Interviewer: A tryptophan, the largest of the amino acids, lies in a strand at this site on Imm1, an immunity protein from Eubacteriales. The target sequence is: MLVCANNGNFPANDKDELKTALNAACGEIWLGEGTDSYPCMAILCCEDGASINYFESEGGTAYVSIGDKTRHGTIDVNIDGEVYQLSRGQIVPEEKILEIAEAFMNEMKLPECVEWEKI

The binder is an antibody Fv, numbered sequentially along each chain, and it starts as: VH: EVQLVQSGAEVKKPGESLKISCKGSGYSFTDYSIGWVRQMPGKGLEWMGVIHPKYDNKRYSPSFQGQVTISADKSISTAYLQWSSLKASDTAMYYCARSLTKSESYGSPAGLDVWGKGTTVTVSS VL: QSVLTQPPSASGTPGQRVTISCSGSSSNTGGYTFYWYQQLPGTAPKLFIYRDDKRPSGVPDRFSGSKSGTSASLAISGLRSEDEADYYCAARVPPRRKGVFGTGTKVTVL

Folding the sequences together gives this model.
């Protein structure tokens, strides 16, 4: 498993390494077996959690996380001067990020510990 | 059949507002990101930003953050690029383009397979 | 900060092979995913190469793309007068998925 971020690429082969890698990673985070592999997962962190996308294959089926559906509007996240406006309803809590990432690392498929909406 | 139809050419004065449009047809508008690209007279292509119409998630190039607003109205399959106060340096051709594949919920600008014909914006005193 | 540098011009006679380079920076990030656009005079860009070496339907097979590290190349074999255009590379830099356009190359058919 490779944790790819704006500040570097961080290998992870177990849960402890994954936690260390995710804590070190800044900006837009991508999980996969390599930098251009599928399936892959994108994690875009904000103040109160993250929006998570899962890609089964290139141009194929993709999913976005479902967080609190009662939240509306967007959150701004600035990454290297680039501003991302993310839907609040897609934000999963910070404590769920490691659980979702670990499930992906272990099974290399769509994690079942969170709800998903097909893109 | 897949088309992006852009609004017509605009001639404006500095300080005026402007909103130009890009209407998608022949495909599921909310499934693909729409990107905006500027081309100044005699110059190259510059990426401005991208929107995912389904989620209204946006992503701006640093050079354009705070300079423009990107939006969409999915009920009429239309994306927009908007200035609150035009400058002479905004004189350019503006293209909208659709992502090659379905993308992240916040959009990906790199592969653009369907382009509008462009909207010429001229800003002069 | 990422810049894709292309030669400002390239030329050939009909039937020749013309190659256009696109040079990126190797600093800070992994490999690049390259795209190429043709812009005929007075028209919008058209996607000619995606994900380094793939052609969309309708693009002639005399156009080919290749990648080496953080650099890419577009080759036009059997050059025709209708190939006279501006050509732009573009790149997506994993994992950031940042889009950037190259400086552009004007191809002239002599």
């Amino acid at each position: 498993m490779l944790v790819c971020a704006n500040n570097g690429n961080f290998p992870a082969n177990d849960k402890d390494e994954l936690k260390t890698a995710l804590n070190a990673a800044c900006g837009e985070i991508w999980l996969g077996e390599g930098t251009d592999s599928y399936p892959c997962m994108a994690i875009l962190c904000c103040e109160d959690g993250a929006s998570i996308n899962y890609f089964e294959s290139e141009g194929g089926t993709a999913y976005v996380s479902i967080g609190d559906k009662t939240r509306h509007g967007t959150i701004d996240v600035n990454i290297d001067g680039e501003v991302y406006q993310l839907s609040r309803g897609q934000i999963v809590p910070e404590e769920k990020i490691l659980e979702i990432a670990e499930a992906f690392m272990n099974e290399m498929k769509l994690p079942e510990c969170v709800e998903w909406e097909k893109i | 059949e897949v088309q992006l139809v852009q609004s017509g050419a605009e001639v404006k004065k500095p300080g005026e507002s402007l909103k130009i449009s890009c209407k998608g047809s022949g495909y599921s508008f909310t499934d693909y990101s729409i990107g905006w690209v500027r081309q100044m007279p005699g110059k190259g292509l510059e990426w401005m930003g991208v929107i995912h119409p389904k989620y209204d998630n946006k992503r701006y190039s640093p050079s354009f953050q705070g300079q423009v607003t990107i939006s969409a109205d999915k009920s009429i399959s239309t994306a927009y690029l908007q200035w609150s106060s035009l400058k002479a340096s905004d004189t350019a051709m503006y293209y909208c383009a659709r992502s090659l594949t379905k993308s992240e919920s916040y959009g990906s600008p790199a592969g653009l397979d369907v382009w509008g014909k462009g909207t010429t914006v001229t800003v002069s005193s | 900060q990422s810049v894709l540098t292309q030669p400002p011009s390239a030329s050939g006679t009909p039937g020749q092979r013309v190659t256009i380079s696109c040079s990126g920076s190797s600093s800070n990030t992994g490999g690049y995913t390259f795209y190429w656009y043709q812009q005929l005079p007075g028209t919008a860009p058209k996607l000619f190469i995606y994900r380094d070496d793939k052609r969309p339907s309708g693009v002639p097979d005399r156009f080919s793309g290749s990648k080496s590290g953080t650099s890419a190349s577009l080759a036009i074999s059997g050059l025709r007068s209708e190939d006279e255009a501006d050509y732009y590379c573009a790149a997506r830099v994993p994992p950031r998925r940042k889009g950037v356009f190259g400086t552009g190359t004007k191809v002239t058919v002599l």

How does it meet that tryptophan?

Designer: The structures and outcomes here are all computed predictions, unverified by measurement. Light-chain CDR3 lies against the tryptophan, target Trp30. Heavy-chain CDR2 and the adjoining framework run along the target strand from Val83 to Ser87, and heavy-chain CDR3 reaches toward target Leu44 and Asn53.

Interviewer: What does heavy-chain p.Tyr106Asp do?

Designer: Predicted affinity falls sharply. This CDR3 tyrosine rests against target Leu44, Tyr84 and Leu86, and with aspartate the binder cannot be placed reliably. A short, charged side chain probably makes a poor cover for that hydrophobic patch.

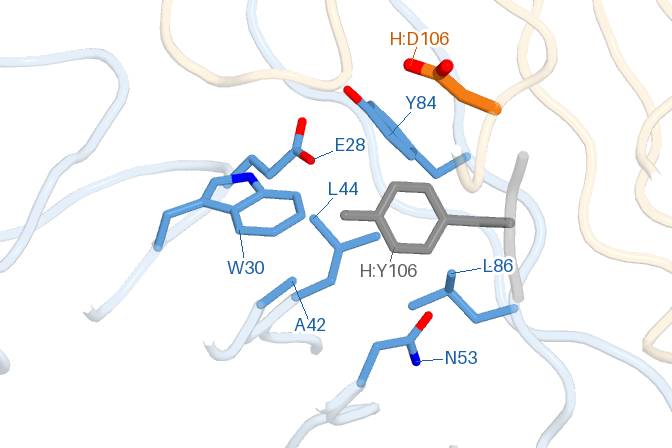
Heavy-chain p.Tyr106Asp is overlaid on the earlier pose, with the old side chain gray, the new one orange, and target residues including Leu44, Tyr84 and Leu86 blue. Throughout, dashed lines are the polar contacts of just the one model drawn; only those that persist from model to model count as bonds in the text.

Interviewer: And heavy-chain p.Lys54Glu, in CDR2?

Designer: Predicted affinity is essentially unchanged, so the starting design stays. The lysine forms a salt bridge with target Glu117 and a hydrogen bond to the backbone of target Lys118. Glutamate instead brings a negative charge near Glu117. Those contacts would suggest a penalty, so perhaps this pairing contributes little.

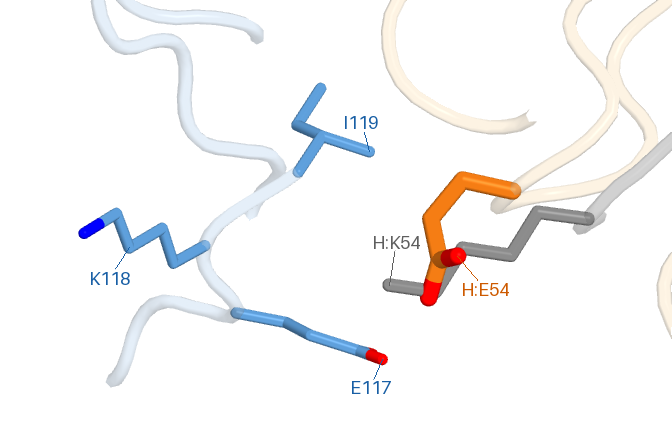
Heavy-chain p.Lys54Glu appears beside target Glu117, Lys118 and Ile119.

Interviewer: What about heavy-chain p.Tyr106Phe + light-chain p.Pro95Ser?

Designer: The pair is predicted to bind much worse. The CDR3 proline touches target Cys4, Ala5 and Trp30, and its backbone hydrogen-bonds to Trp30. Serine offers less nonpolar surface and more flexibility, while phenylalanine removes the hydroxyl at heavy-chain 106. The new contacts are uncertain, and this variant cannot apportion the loss.

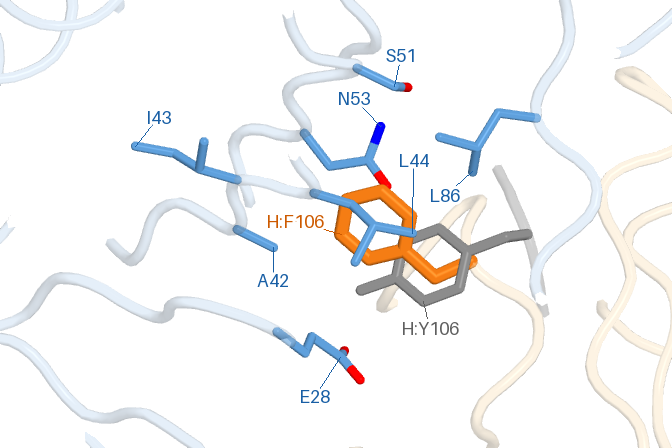
Heavy-chain p.Tyr106Phe is shown with target Ala42, Leu44, Asn53 and Leu86.

Interviewer: How does heavy-chain p.Ser103Asn + light-chain p.Pro95Gln fare?

Designer: It ranks lower. The serine, in heavy-chain CDR3, only grazes target Phe55 and Ile119, while the proline is well engaged around target Trp30. That makes losing the proline a plausible cause, but no dependable pose emerges and the asparagine could also matter.

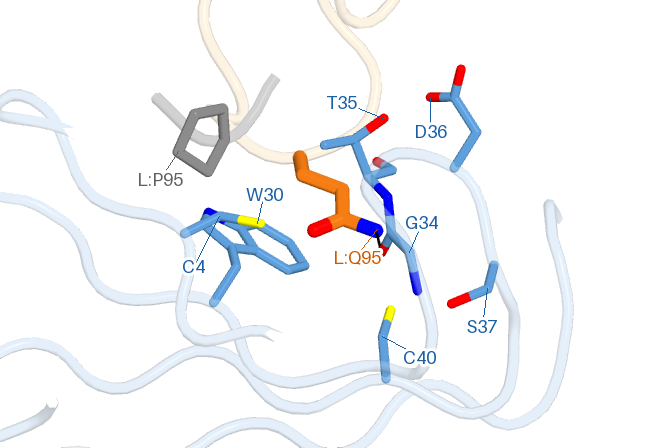
Light-chain p.Pro95Gln is drawn near target Cys4, Trp30 and Thr35.

Interviewer: What happens with heavy-chain p.Tyr106Phe alone?

Designer: It is expected to reduce affinity. Phenylalanine keeps a ring that could cover target Leu44, Tyr84 and Leu86, yet the binder's placement becomes uncertain. The tyrosine has no identified hydrogen bond to the target, so the contacts don't explain the drop.

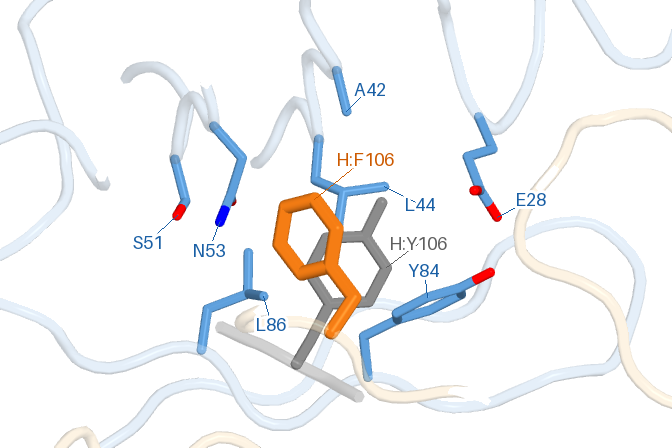
Heavy-chain p.Tyr106Phe is seen among target Leu44, Asn53, Tyr84 and Leu86.

Interviewer: Take heavy-chain p.Asn57Arg + light-chain p.Pro95Met.

Designer: The calculation strongly disfavors it. The CDR2 asparagine sits against target Leu86 and hydrogen-bonds to Gln90 and the backbone of Ser87. Arginine may be too long to reproduce that arrangement, and methionine lacks proline's rigidity beside target Trp30. With the pose unresolved, either could be responsible.

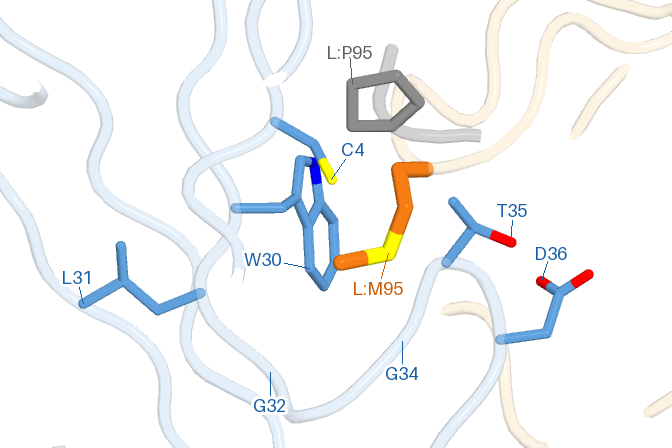
Light-chain p.Pro95Met is shown with target Cys4, Trp30, Thr35 and Asp36.

Interviewer: And heavy-chain p.Lys58Tyr + p.Tyr106Ala?

Designer: This variant ranks far lower. The CDR2 lysine lies against target Gln85, and their backbones share a hydrogen bond, which tyrosine could in principle keep. Alanine would leave target Leu44, Tyr84 and Leu86 largely uncovered. I suspect the missing ring, though the substitutions come together and the resulting geometry is unclear.

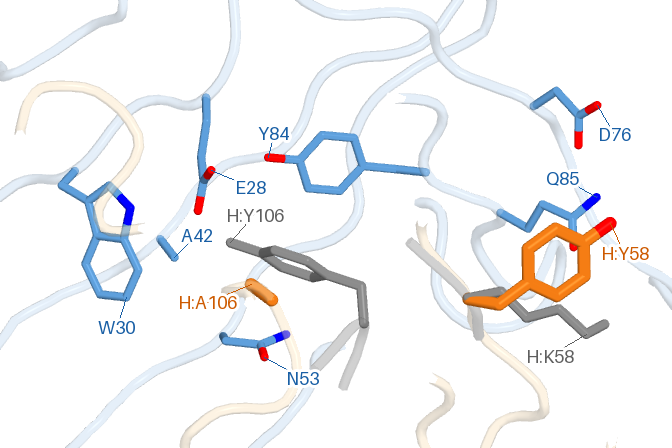
Heavy-chain p.Lys58Tyr + p.Tyr106Ala is superposed on the earlier pose near target Trp30, Asn53, Tyr84 and Gln85.

Interviewer: What comes of heavy-chain p.Ser105Lys + p.Tyr106Lys?

Designer: Predicted affinity falls. The serine hydrogen-bonds to target Asn53, next to the tyrosine's hydrophobic contacts. The lysines have no well-defined placement. Although the target is acidic overall, this patch is uncharged and probably offers little to two long, positive side chains.

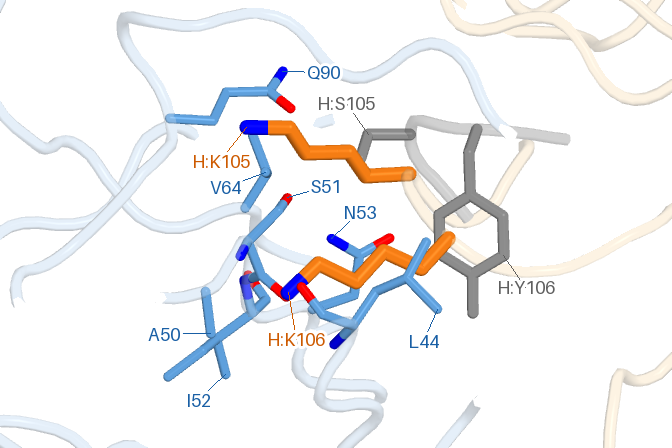
Heavy-chain p.Ser105Lys + p.Tyr106Lys is laid over the earlier pose beside target Leu44, Asn53, Val64 and Gln90.

Interviewer: How about heavy-chain p.Asn57Leu?

Designer: It is expected to reduce affinity greatly. Leucine is close to asparagine in size and might still touch target Leu86, but its side chain cannot hydrogen-bond to Ser87 or Gln90. The model finds no convincing fit. Since this is the only substitution, I infer that the amide matters here.

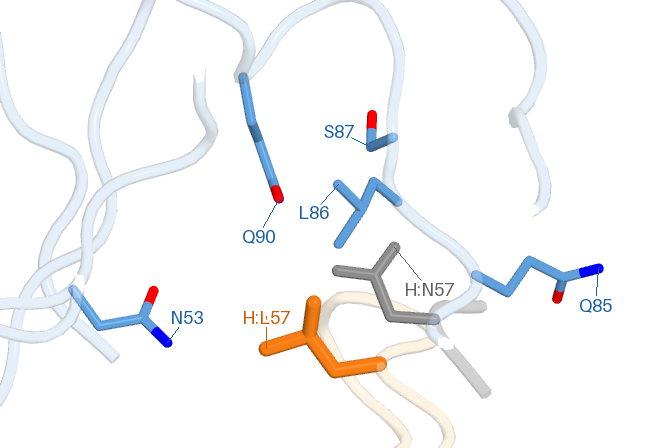
Heavy-chain p.Asn57Leu is pictured with target Leu86, Ser87 and Gln90.

Interviewer: And heavy-chain p.Asn57Asp + light-chain p.Arg96His?

Designer: Together they are predicted to bind far worse. Aspartate keeps asparagine's shape but loses the hydrogen-bond donor available to target Ser87 and Gln90. The light-chain CDR3 arginine touches target Asn6 and forms a salt bridge with Asp80, which a shorter, mostly neutral histidine is unlikely to maintain. Both losses are plausible, and the pose is too uncertain to separate them.

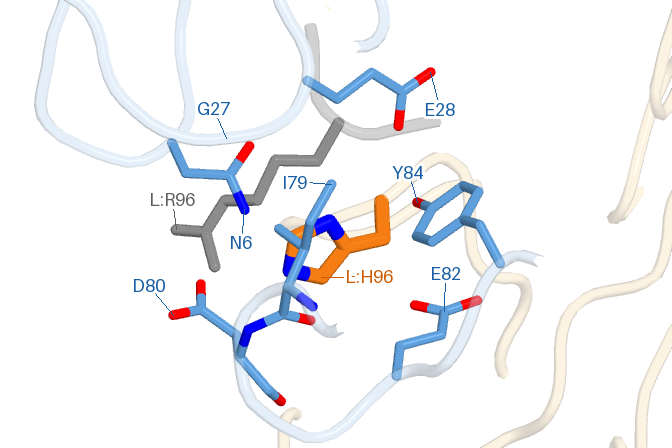
Light-chain p.Arg96His is overlaid on the earlier pose near target Asn6, Glu28, Asp80 and Glu82.

Interviewer: What does light-chain p.Pro95Ile do by itself?

Designer: Predicted affinity drops steeply. Isoleucine is nonpolar, yet no reliable arrangement replaces the proline's contacts with target Cys4, Ala5 and Trp30. Hydrophobicity alone seems insufficient. Proline's ring restricts the backbone and may hold the loop in shape.

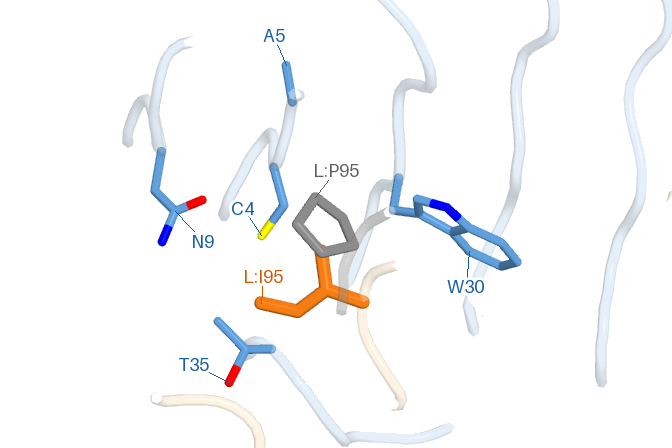
Light-chain p.Pro95Ile appears next to target Cys4, Ala5 and Trp30.

Interviewer: And light-chain p.Pro95Glu?

Designer: The calculation disfavors it, again without a settled pose. Glutamate would bring charge to the largely nonpolar surface of target Cys4, Ala5 and Trp30. Since isoleucine also ranks lower, the likelier common cause is losing proline's compact, rigid shape.

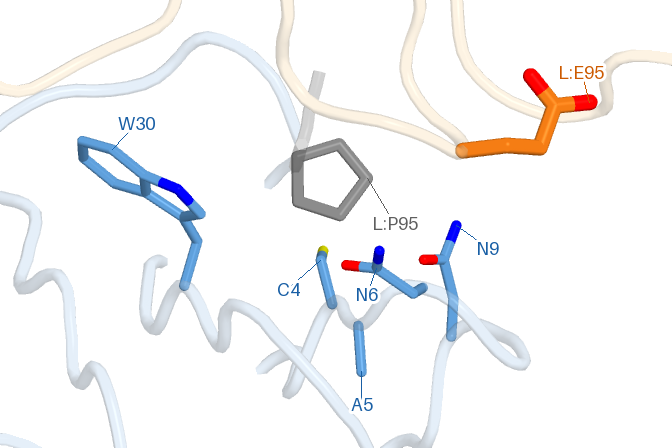
Light-chain p.Pro95Glu is superposed on the earlier pose beside target Cys4, Ala5 and Trp30.

Interviewer: What about heavy-chain p.Lys58Pro?

Designer: It ranks far below the starting design, which is still the best design so far. The lysine pairs backbone to backbone with target Gln85. Proline has no backbone NH and fits poorly into paired strands, so it probably disrupts this edge, although its actual contacts cannot be assigned.

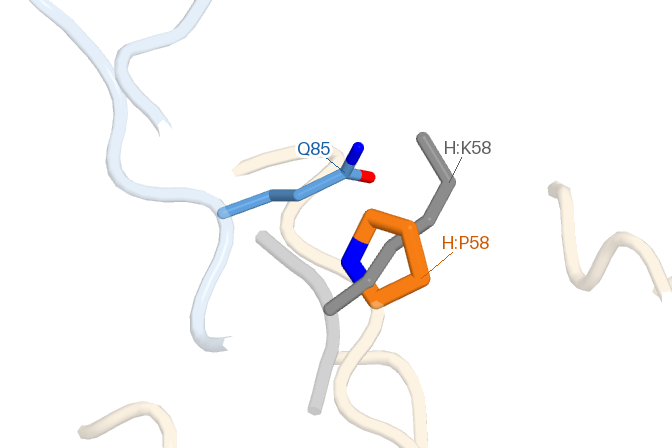
Heavy-chain p.Lys58Pro is laid over the earlier pose next to target Gln85.

Interviewer: How does heavy-chain p.Tyr106Phe + p.Gly107Phe fare?

Designer: It is expected to enhance affinity greatly, and both substitutions are carried forward. The glycine has no persistent contact with the target, whereas Phe107 reaches target Glu28, Trp30, Ala42, Leu44, Asn53 and Phe55. Phe106 keeps target Tyr84 and Leu86 but loses Leu44. Elsewhere, heavy-chain Ser103 gains a hydrogen bond to the backbone of target Gly60, and light-chain Arg96 now meets target Trp30.

Because p.Tyr106Phe alone ranks lower, the gain probably comes from the new ring at 107 filling a largely hydrophobic space. That substitution never appears alone, so whether it needs Phe106 beside it remains open.

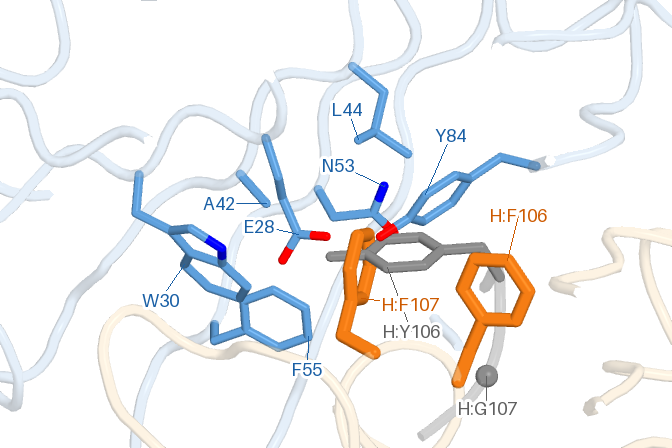
Heavy-chain p.Tyr106Phe + p.Gly107Phe is shown with the old binder overlaid on the new pose, among target Trp30, Ala42, Leu44, Phe55 and Tyr84.

Interviewer: What does light-chain p.Gly30Asp do on that background?

Designer: Predicted affinity rises over the best design so far, and the substitution is kept. This CDR1 glycine only brushes target Thr35 and Asp36. Aspartate rests against Thr35 and hydrogen-bonds to it, while light-chain Arg96 regains contact with target Asn6. A short polar side chain apparently suits this target loop, even with an acidic residue nearby.

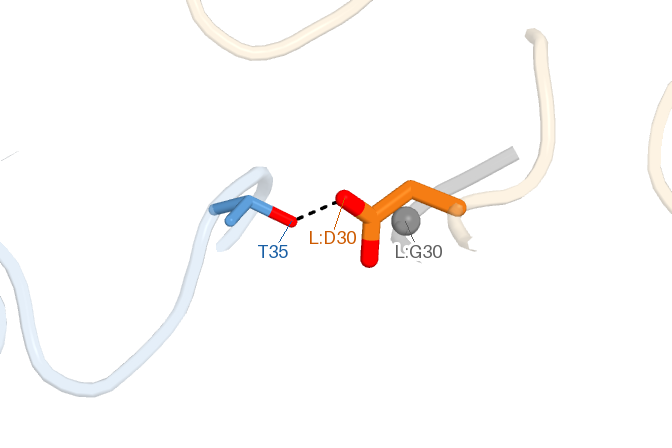
Light-chain p.Gly30Asp is drawn with target Thr35.

Interviewer: Which design is best overall?

Designer: The one carrying heavy-chain p.Tyr106Phe + p.Gly107Phe + light-chain p.Gly30Asp. It is predicted to bind far better than the start, with moderate confidence in the modelled interface. Its sequence is: VH: EVQLVQSGAEVKKPGESLKISCKGSGYSFTDYSIGWVRQMPGKGLEWMGVIHPKYDNKRYSPSFQGQVTISADKSISTAYLQWSSLKASDTAMYYCARSLTKSESFFSPAGLDVWGKGTTVTVSS VL: QSVLTQPPSASGTPGQRVTISCSGSSSNTDGYTFYWYQQLPGTAPKLFIYRDDKRPSGVPDRFSGSKSGTSASLAISGLRSEDEADYYCAARVPPRRKGVFGTGTKVTVL

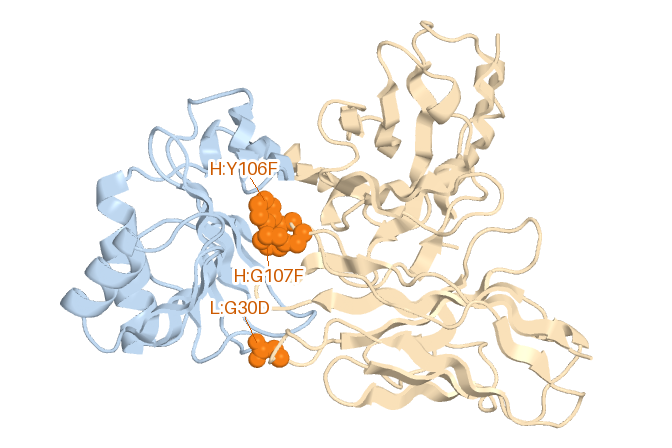
The whole final complex is shown with the target pale blue, the binder pale orange, and side chains that differ from the start as orange spheres.

Interviewer: So what does this target want from a binder?

Designer: The predictions favor neighboring aromatic rings at heavy-chain 106 and 107. In the final model, Phe106 covers target Leu44, Tyr84 and Leu86, and Phe107 meets Trp30, Ala42, Phe55 and Tyr84. They also favor an amide at heavy-chain 57 for target Ser87 and Gln90, and backbones at heavy-chain 58 and 60 that can pair with target Gln85 and Val83.

On the light chain, they favor proline at 95 and a short hydrogen-bonding side chain, here aspartate, at 30. Positive residues complement the target's acidic ones in the final model: heavy-chain Arg59 pairs with Glu28 and Glu82, light-chain Arg92 and Arg97 with Asp36, and light-chain Lys98 with Glu82. None of these pairings is examined by substitution, and the indifference to charge at heavy-chain 54 shows that a modelled salt bridge can count for little.

The calculation argues against charged or very small side chains at heavy-chain 106, proline at heavy-chain 58, and giving up heavy-chain Asn57 or light-chain Pro95.